Target, an ABC transporter ATP-binding protein from Lactobacillales: MLELSGISKQFGSRNILNGLNLTVPDGQTLAIVGPSGVGKTTLLRIIAGLESADAGTIAWDGQATIPEQLREQGILGVVFQGFELFPQYTVRRNITLAPTLTGATKAAADARANTLMEQLELTDQADAYPYTLSGGQKQRVAIARALALDPQVLLYDEPTSALDPALRDNVAALVNQLKQGGMTQVVVTHDMDFARSVADNVFTMPTGTEA

Starting binder, a 75-residue minibinder: MKKDEEYLINIEKAMFQFADQLGIDYVYEVLEELVENGEFKKFKKFLKTEKNKTYKKQRKELLKDERFKKIIKKV

Backbone model:
Amino acid sequence: MLELSGISKQFGSRNILNGLNLTVPDGQTLAIVGPSGVGKTTLLRIIAGLESADAGTIAWDGQATIPEQLREQGILGVVFQGFELFPQYTVRRNITLAPTLTGATKAAADARANTLMEQLELTDQADAYPYTLSGGQKQRVAIARALALDPQVLLYDEPTSALDPALRDNVAALVNQLKQGGMTQVVVTHDMDFARSVADNVFTMPTGTEA
Amino acid sequence: MKKDEEYLINIEKAMFQFADQLGIDYVYEVLEELVENGEFKKFKKFLKTEKNKTYKKQRKELLKDERFKKIIKKV
């Protein structure tokens, strides 16, 4: 279970987070919602260990930790806004790169990629390059890549912001499929219909209040 | 040629997202492959244009890294 206690963050004079508490139970999906620019991505980056908090603590499975340790241990996978696939690599290579660099054999990395591609309906595109893919296929490859190191928590930064409405339903179905398989998930989104379709709990980012 | 900039932008974005997940040390396999494929000089020149504003901190860290400087000297 992921727990945030008293998380605060300020950029210059702008107060983004002010003593924020969150819990993400194992196997559940939390949606973090609010207007663009309110700090949703900042909060997700703090959870991911990509941005420091000014105050507060994070715990994983009841033990206090720092998010950089969770990321380095492979506990966290991140699906960033935009797909950000290596254009010079095939679908397969995009998925196998991280496992290979962290010590997996080529055979083990390929086996993991085959499993992920089957689960994500990408097997026919294994030897394709990103420029040949639909937006939905690129999103599935990005998710496969984030899953490649077998994370326990998957974090999504605006996973539907670049997609047309039909592709949003495909992403929602995938998030729900991973939840049914036991994945703990955090989704940052401004799309309330998407949030409601995937989340067990919805957290609304505080809007700025009077100082 | 005409689409080289988009291709290079996408390499930069993917590389720095990958660095965010695993750490900067793990991007050097990608960089070495760019050297082997003859693409490193164009990629380095592109990085120095700073056209992608999303990854300013990561770009600065890469350009200062001694391993990156060593690759520059070899090429």
């Amino acid at each position: 279970m992921l727990e945030l206690s008293g998380i605060s963050k300020q950029f210059g004079s702008r107060n983004i987070l002010n003593g924020l508490n969150l819990t993400v139970p194992d196997g559940q999906t939390l949606a973090i919602v609010g207007p663009s620019g309110v700090g949703k991505t900042t909060l997700l980056r703090i959870i991911a260990g990509l941005e420091s908090a000014d105050a507060g603590t994070i715990a994983w499975d009841g033990q206090a930790t720092i998010p950089e340790q969770l990321r380095e241990q492979g506990i966290l996978g991140v699906v960033f806004q935009g797909f950000e696939l290596f254009p010079q690599y095939t679908v397969r290579r995009n998925i196998t790169l991280a496992p290979t660099l962290t010590g997996a054999t080529k055979a083990a990395a390929d086996a993991r990629a085959n499993t992920l591609m089957e689960q994500l309906e990408l097997t026919d595109q294994a030897d394709a390059y990103p420029y040949t893919l639909s937006g939905g296929q690129k999103q599935r490859v990005a998710i496969a890549r984030a899953l490649a190191l077998d994370p326990q928590v998957l974090l999504y930064d605006e996973p539907t912001s670049a997609l047309d409405p039909a592709l949003r339903d495909n992403v929602a179905a995938l998030v729900n499929q991973l939840k049914q398989g036991g994945m703990t998930q955090v989704v940052v989104t401004h799309d309330m219909d998407f949030a409601r379709s995937v989340a067990d709990n919805v957290f609304t980012m505080p809007t700025g209040t009077e100082a | 040629m005409k689409k080289d900039e988009e291709y290079l932008i996408n390499i930069e974005k993917a590389m720095f997202q990958f660095a965010d997940q695993l750490g900067i040390d793990y991007v050097y396999e990608v960089l070495e492959e760019l050297v082997e494929n003859g693409e490193f000089k164009k990629f380095k020149k592109f990085l120095k244009t700073e056209k992608n504003k999303t990854y300013k901190k990561q770009r600065k860290e890469l350009l200062k890294d001694e391993r990156f400087k060593k690759i520059i000297k070899k090429v």

The starting binder meets the target with its first two helices. Tyr7, Asn10, Ile11, Lys13, Ala14 and Gln17 of helix 1 follow a target loop carrying Phe80, Glu84, Phe86, Pro87 and Gln88. Binder Phe18, Leu22, Tyr26 and Val30 cover a hydrophobic patch formed by target Phe86 and the helical residues Leu97, Ala98, Leu101 and Thr102, while binder Glu33 makes polar contacts with target Tyr89 and Arg93. All structures and outcomes here come from computation, and none has been measured in an experiment.

Asp20Tyr, in helix 1, leaves predicted binding essentially unchanged. The aspartate only grazes target Arg45, Leu50 and Arg71, whereas the tyrosine rests against Leu50, and binder Tyr55 gains a hydrogen bond to target Glu84. An aromatic ring suits a leucine neighbor, but these additions bring no clear benefit, and the starting design is kept.

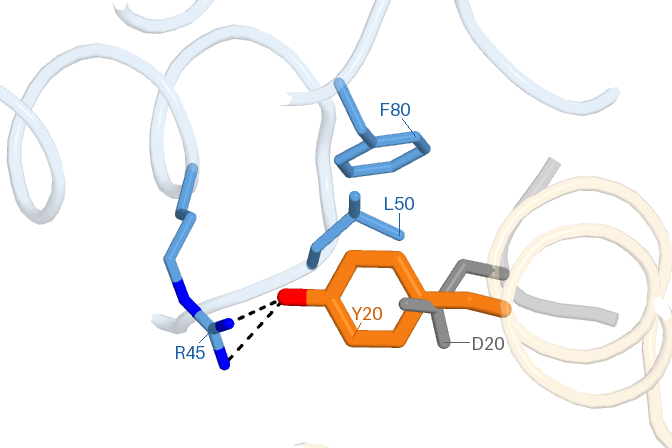
Asp20Tyr near target Arg45, Leu50 and Phe80, with the old side chain in gray, the new one in orange and target residues in blue. Dashes in these pictures mark polar contacts in a single prediction; the text counts only contacts that most of the models share.

With Gln17Gly, Phe18Leu and Tyr26Phe together, computed binding goes down. Glycine gives up most of the glutamine's contact with target Phe80 and Glu84. Leu18 leaves the hydrophobic patch for target Phe80 and Arg145, and Phe26, in helix 2, moves from Leu101 and Thr102 to Phe86, Leu97 and Leu101. The packing appears to rearrange around the smaller side chains, though no single mutation can be blamed.

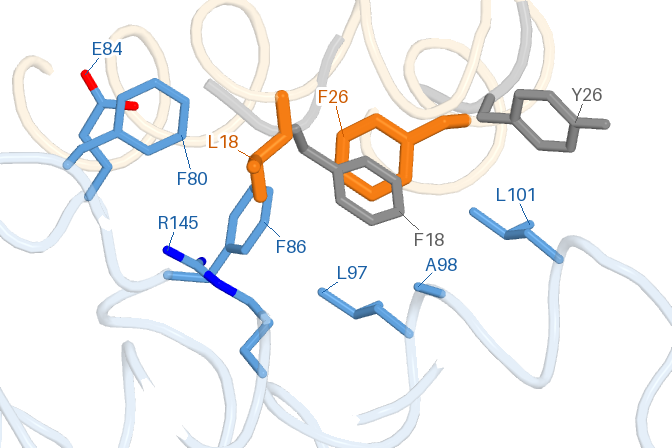
Phe18Leu and Tyr26Phe with target Phe80, Glu84, Phe86, Leu97, Ala98, Leu101 and Arg145.

Thr54Asp has no appreciable effect on predicted affinity. Neither residue at this binder loop position makes lasting contact with the target, so the added charge has no partner there. A new hydrogen bond from the backbone of binder Asp20 to target Arg71 brings no evident gain.

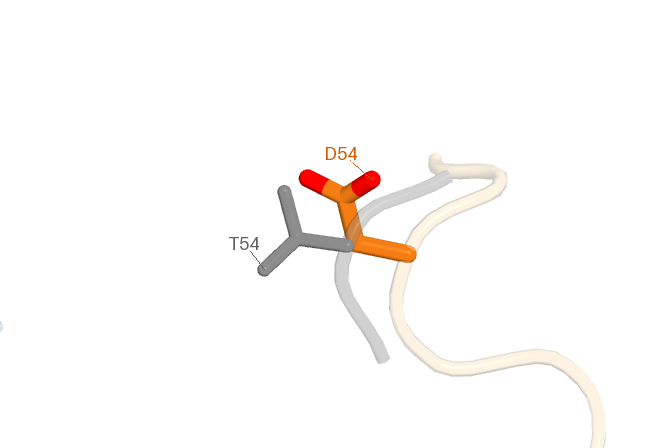
Thr54Asp, with no target residue close enough to be drawn.

Predicted affinity decreases sharply with Ala14Gly. The alanine methyl group in helix 1 sits against target Phe86, which glycine scarcely reaches. Binder Phe18 also loses target Ala98 and Leu101 while gaining Arg145, and binder Tyr26 loses Thr102. In this setting, removing the methyl group seems to unsettle the neighboring hydrophobic contacts.

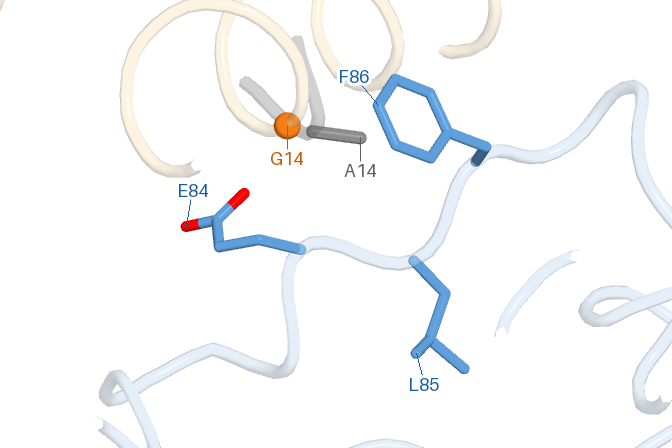
Ala14Gly beside target Glu84, Leu85 and Phe86.

The variant combining Asn10Met, Tyr26Phe and Val30Tyr is expected to bind about as well as the starting design. Met10 keeps the asparagine's contact with target Pro87, and Phe26 trades Thr102 for Phe86 and Leu97. Tyr30, in helix 2, retains Phe86, reaches Tyr89 and hydrogen-bonds to Gln88. Binder Gln17 gains hydrogen bonds too, but Phe18 loses target Leu101, so gains and losses may cancel. The mutations are not retained.

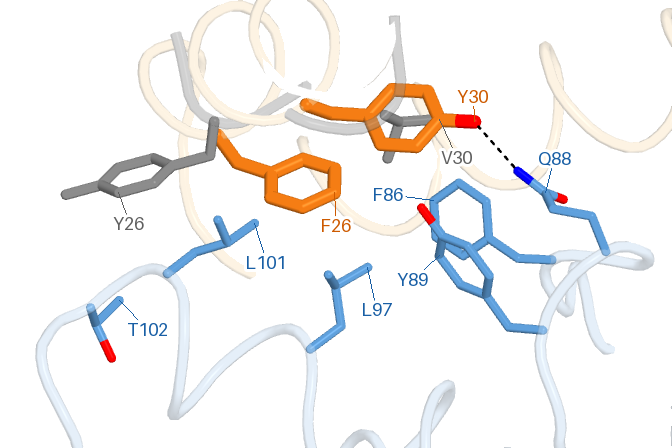
Val30Tyr and Tyr26Phe with target Phe86, Gln88, Tyr89, Leu97, Leu101 and Thr102.

Gln21Lys is computed to be strongly unfavorable. The helix 1 glutamine lies at the fringe of target Arg71 and Gly77, and the lysine variant cannot be placed reliably on the target. Repulsion from Arg71 is a possible cause, but there are no trustworthy contacts to confirm it.

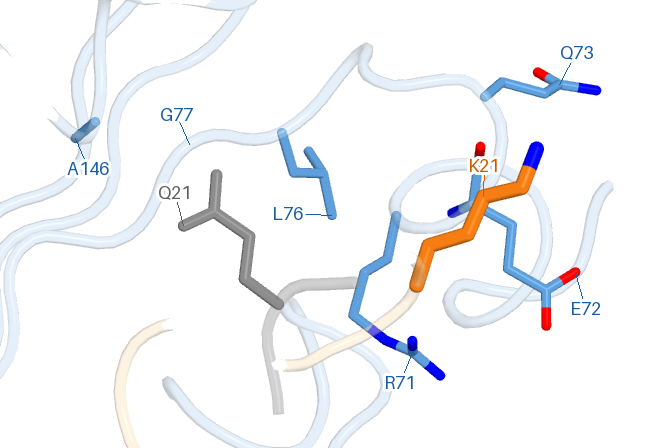
Gln21Lys laid onto the earlier design's pose, near target Arg71, Glu72, Gln73, Leu76, Gly77 and Ala146.

When Ala14Gly, Gln17Tyr and Asp20Tyr are combined, predicted affinity increases, and this becomes the best design so far. Gly14 again makes little contact with target Phe86. Tyr17 keeps the glutamine's contacts with Phe80 and Glu84, adds Arg145 and hydrogen-bonds to the backbone of Val78, in a target strand. Tyr20 now nestles among target Ala48, Leu50, Arg71 and Val78, hydrogen-bonding to the Ala48 backbone and, through its own backbone, to Arg71. Binder Gln21 also reaches target Leu149.

Tyrosine plausibly suits this region because its ring covers nonpolar surface while its hydroxyl can pair with exposed backbone. Alone, Ala14Gly is strongly unfavorable in the predictions and Asp20Tyr neutral, which points to Tyr17 or to cooperation among the three, but Gln17Tyr is not tested separately.

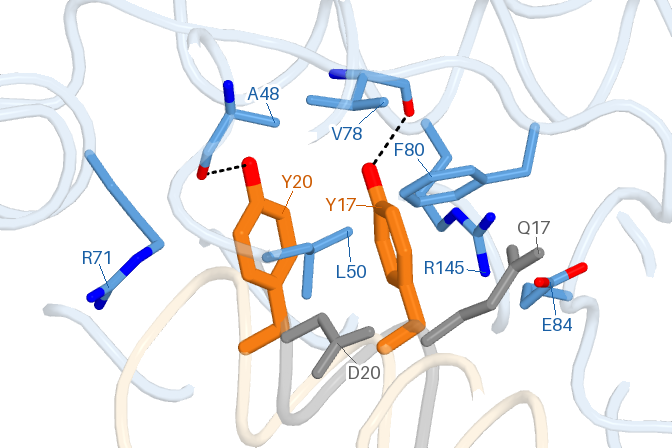
Gln17Tyr and Asp20Tyr with target Ala48, Leu50, Arg71, Val78, Phe80, Glu84 and Arg145.

Adding Asn10Ile, Glu29Tyr and Glu33Thr to that design is expected to give a much weaker binder. Before mutation, Asn10 touches target Pro87, both helix 2 glutamates form salt bridges with Arg93, and Glu33 hydrogen-bonds to Tyr89. The variant has no dependable modelled pose. Removing both acidic partners of Arg93 is a likely cause, although the effect of Ile10 cannot be separated.

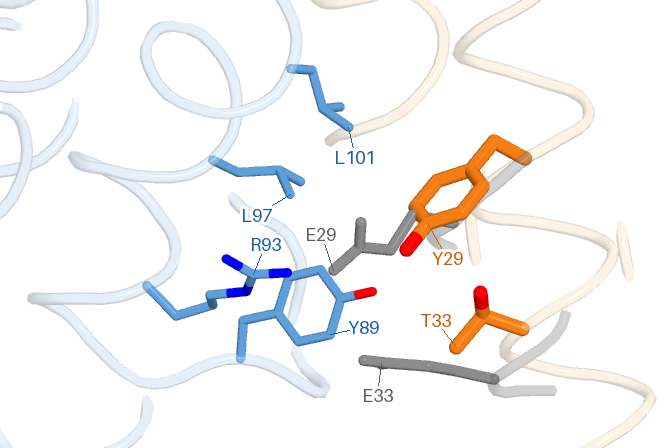
Glu29Tyr and Glu33Thr near target Tyr89, Arg93, Leu97 and Leu101.

Predicted binding is improved by Phe18Leu alone, which is carried forward into the best design so far. Leucine touches the same target residues as phenylalanine: Phe86, Leu97, Ala98 and Leu101. Binder Leu22 gains Leu101, while a few contacts disappear, including the salt bridge from binder Glu29 to Arg93. The smaller aliphatic side chain may fit the patch more comfortably. That fit seems to depend on its neighbors, since Leu18 leaves the patch in the earlier variant with Gly17 and Phe26.

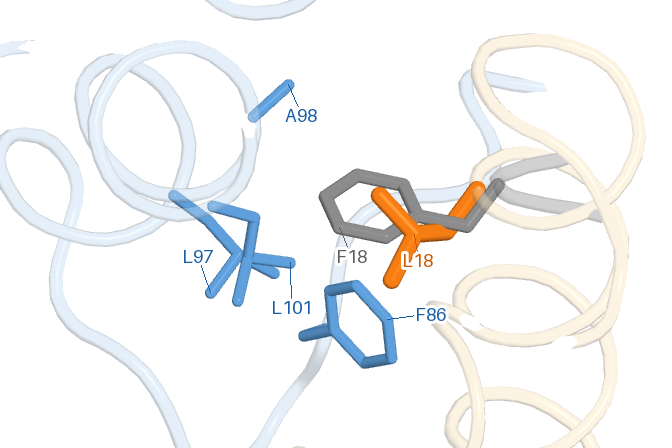
Phe18Leu against target Phe86, Leu97, Ala98 and Leu101.

Tyr7Gln, Tyr20Trp and Leu22Met together reduce predicted binding. Trp20 preserves the tyrosine's contacts, and Met22 covers target Ala98, Leu101 and Thr102 as leucine does. Gln7, however, only brushes Pro87, where the tyrosine lies against both Pro87 and Gln88. Aromatic rings stack well on proline, so this loss is the most visible explanation, though it is not isolated.

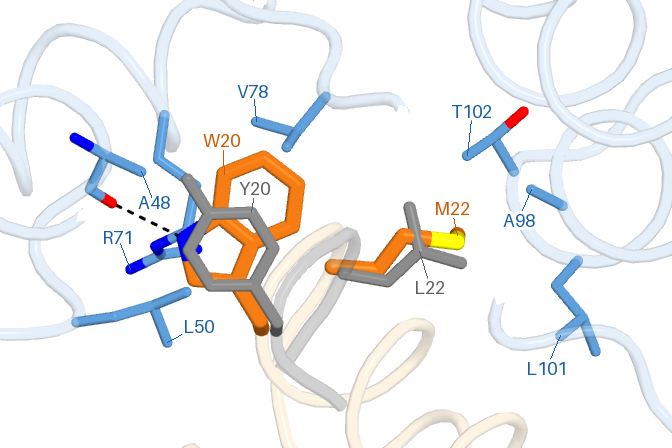
Tyr20Trp and Leu22Met with target Ala48, Leu50, Arg71, Val78, Ala98, Leu101 and Thr102.

Computed binding falls steeply with Gln21Asn, Tyr26Glu and Val30Glu. The original residues contact target Leu149, Leu101 and Thr102, and Phe86, respectively, and the variant yields no reliable complex. Two carboxylates facing a hydrophobic patch would be costly to bury, and shortening residue 21 may also contribute.

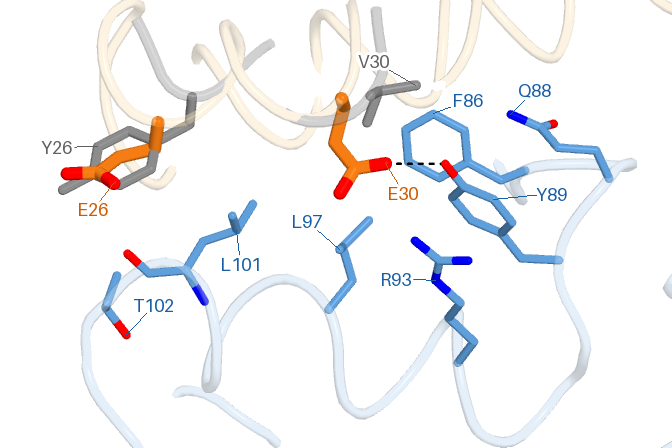
Val30Glu and Tyr26Glu near target Phe86, Gln88, Tyr89, Arg93, Leu97, Leu101 and Thr102.

Thr54Asp, now made on the Leu18 design, leaves predicted affinity about the same. The loop position still has no steady target partner, and a new contact between binder Met15 and target Phe86 makes no clear difference. Threonine is kept.

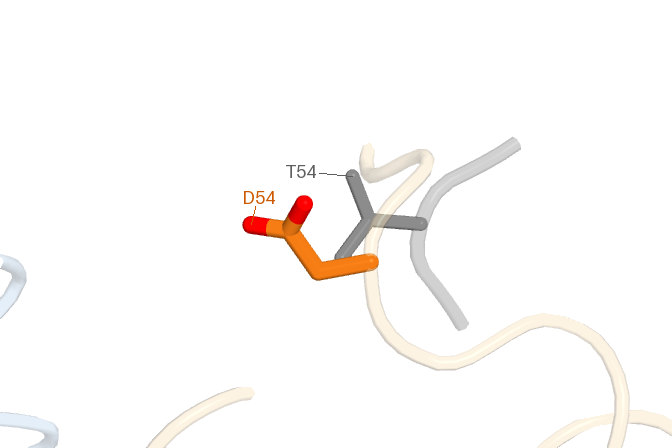
Thr54Asp, with no target residue within drawing distance.

Met15Ile, Tyr20Glu and Glu39Leu are computed to be neutral as a group. Ile15, in helix 1, settles on target Phe86, which methionine hardly touches. Glu20 keeps Leu50 and replaces the tyrosine's other contacts with a salt bridge to target Arg45. Position 39, in helix 3, stays off the interface. The new contacts may offset the lost ring, and the best design so far is unchanged.

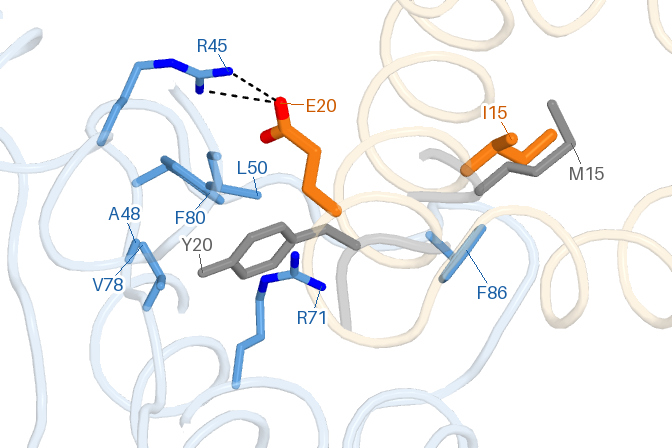
Tyr20Glu and Met15Ile with target Arg45, Ala48, Leu50, Arg71, Val78, Phe80 and Phe86.

With Arg67Asp, predicted affinity decreases. Neither residue at this helix 5 position makes steady contact with the target, so the contacts do not explain the result. Reversing the charge might affect the binder's fold or its overall electrostatics.

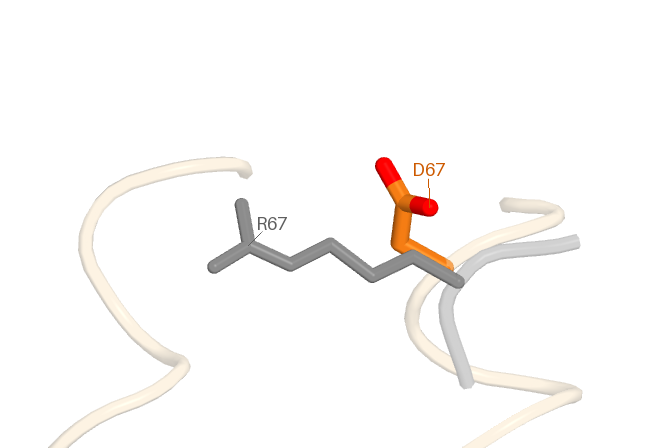
Arg67Asp, with no target residue near enough to be shown.

Glu12Pro greatly reduces predicted binding. Neither residue engages the target, but proline lacks the amide hydrogen needed within a helix and probably distorts helix 1, which carries much of the interface. Binder Thr54 and Tyr55 now touch target Phe80, consistent with a shifted pose.

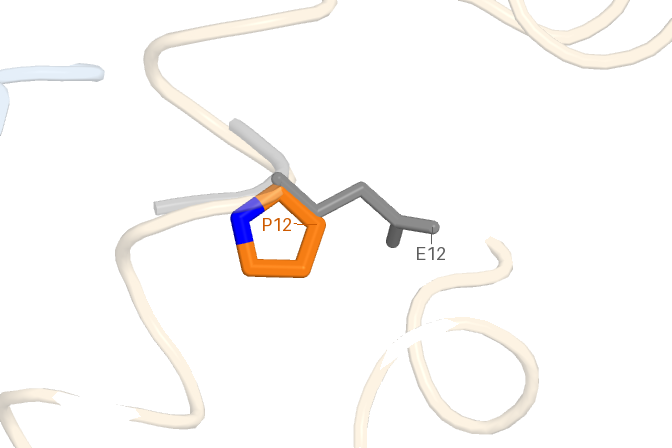
Glu12Pro, with no target residue close enough to appear.

The Tyr20Lys variant is expected to be a weaker binder. Lysine keeps target Leu50, touches Phe80 and forms a salt bridge with Glu84, but gives up Ala48 and Val78. Binder Tyr17 also loses its hydrogen bond to the Val78 backbone, although Gln21 gains bonds to that strand region. Since glutamate is tolerated here alongside other mutations, the cost may come from positive charge near Arg45 and Arg71, or from disturbing Tyr17, more than from losing the ring.

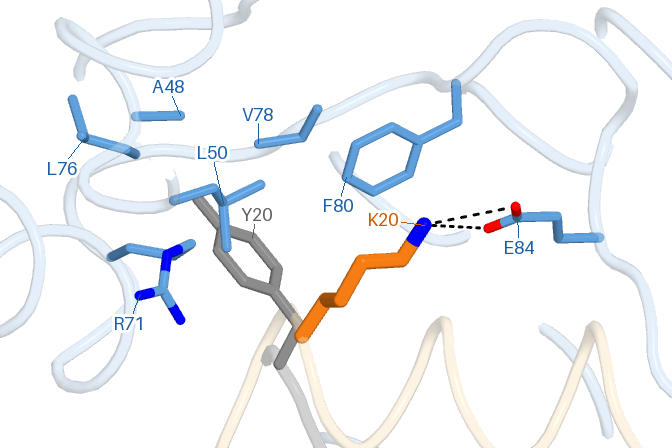
Tyr20Lys with target Ala48, Leu50, Arg71, Leu76, Val78, Phe80 and Glu84.

The best design overall carries Ala14Gly, Gln17Tyr, Phe18Leu and Asp20Tyr. It has a confidently modelled interface and higher predicted affinity than the starting design.

Final binder: MKKDEEYLINIEKGMFYLAYQLGIDYVYEVLEELVENGEFKKFKKFLKTEKNKTYKKQRKELLKDERFKKIIKKV

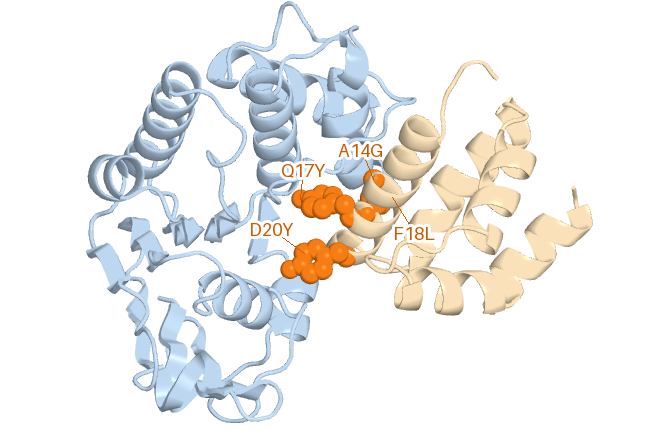
The whole final complex, with the target in pale blue, the binder in pale orange and side chains that differ from the start as orange spheres.

The predictions favor an intact helix 1 with tyrosines at binder positions 17 and 20, combining ring packing with hydrogen bonds to the backbone of target Val78 and Ala48. In that setting, leucine is preferred to phenylalanine at 18. Together with nonpolar or aromatic side chains at 22, 26 and 30, it covers the patch around target Phe86 and Leu101. Grouped mutations also support keeping an aromatic residue at 7 against target Pro87 and an acidic one at 33 beside Tyr89 and Arg93.

The predictions disfavor lysine at binder positions 20 and 21, proline at 12, aspartate at 67 and, probably, carboxylates at 26 and 30. Glycine at 14 is favorable only as part of the combination with both new tyrosines, so it should not be introduced alone.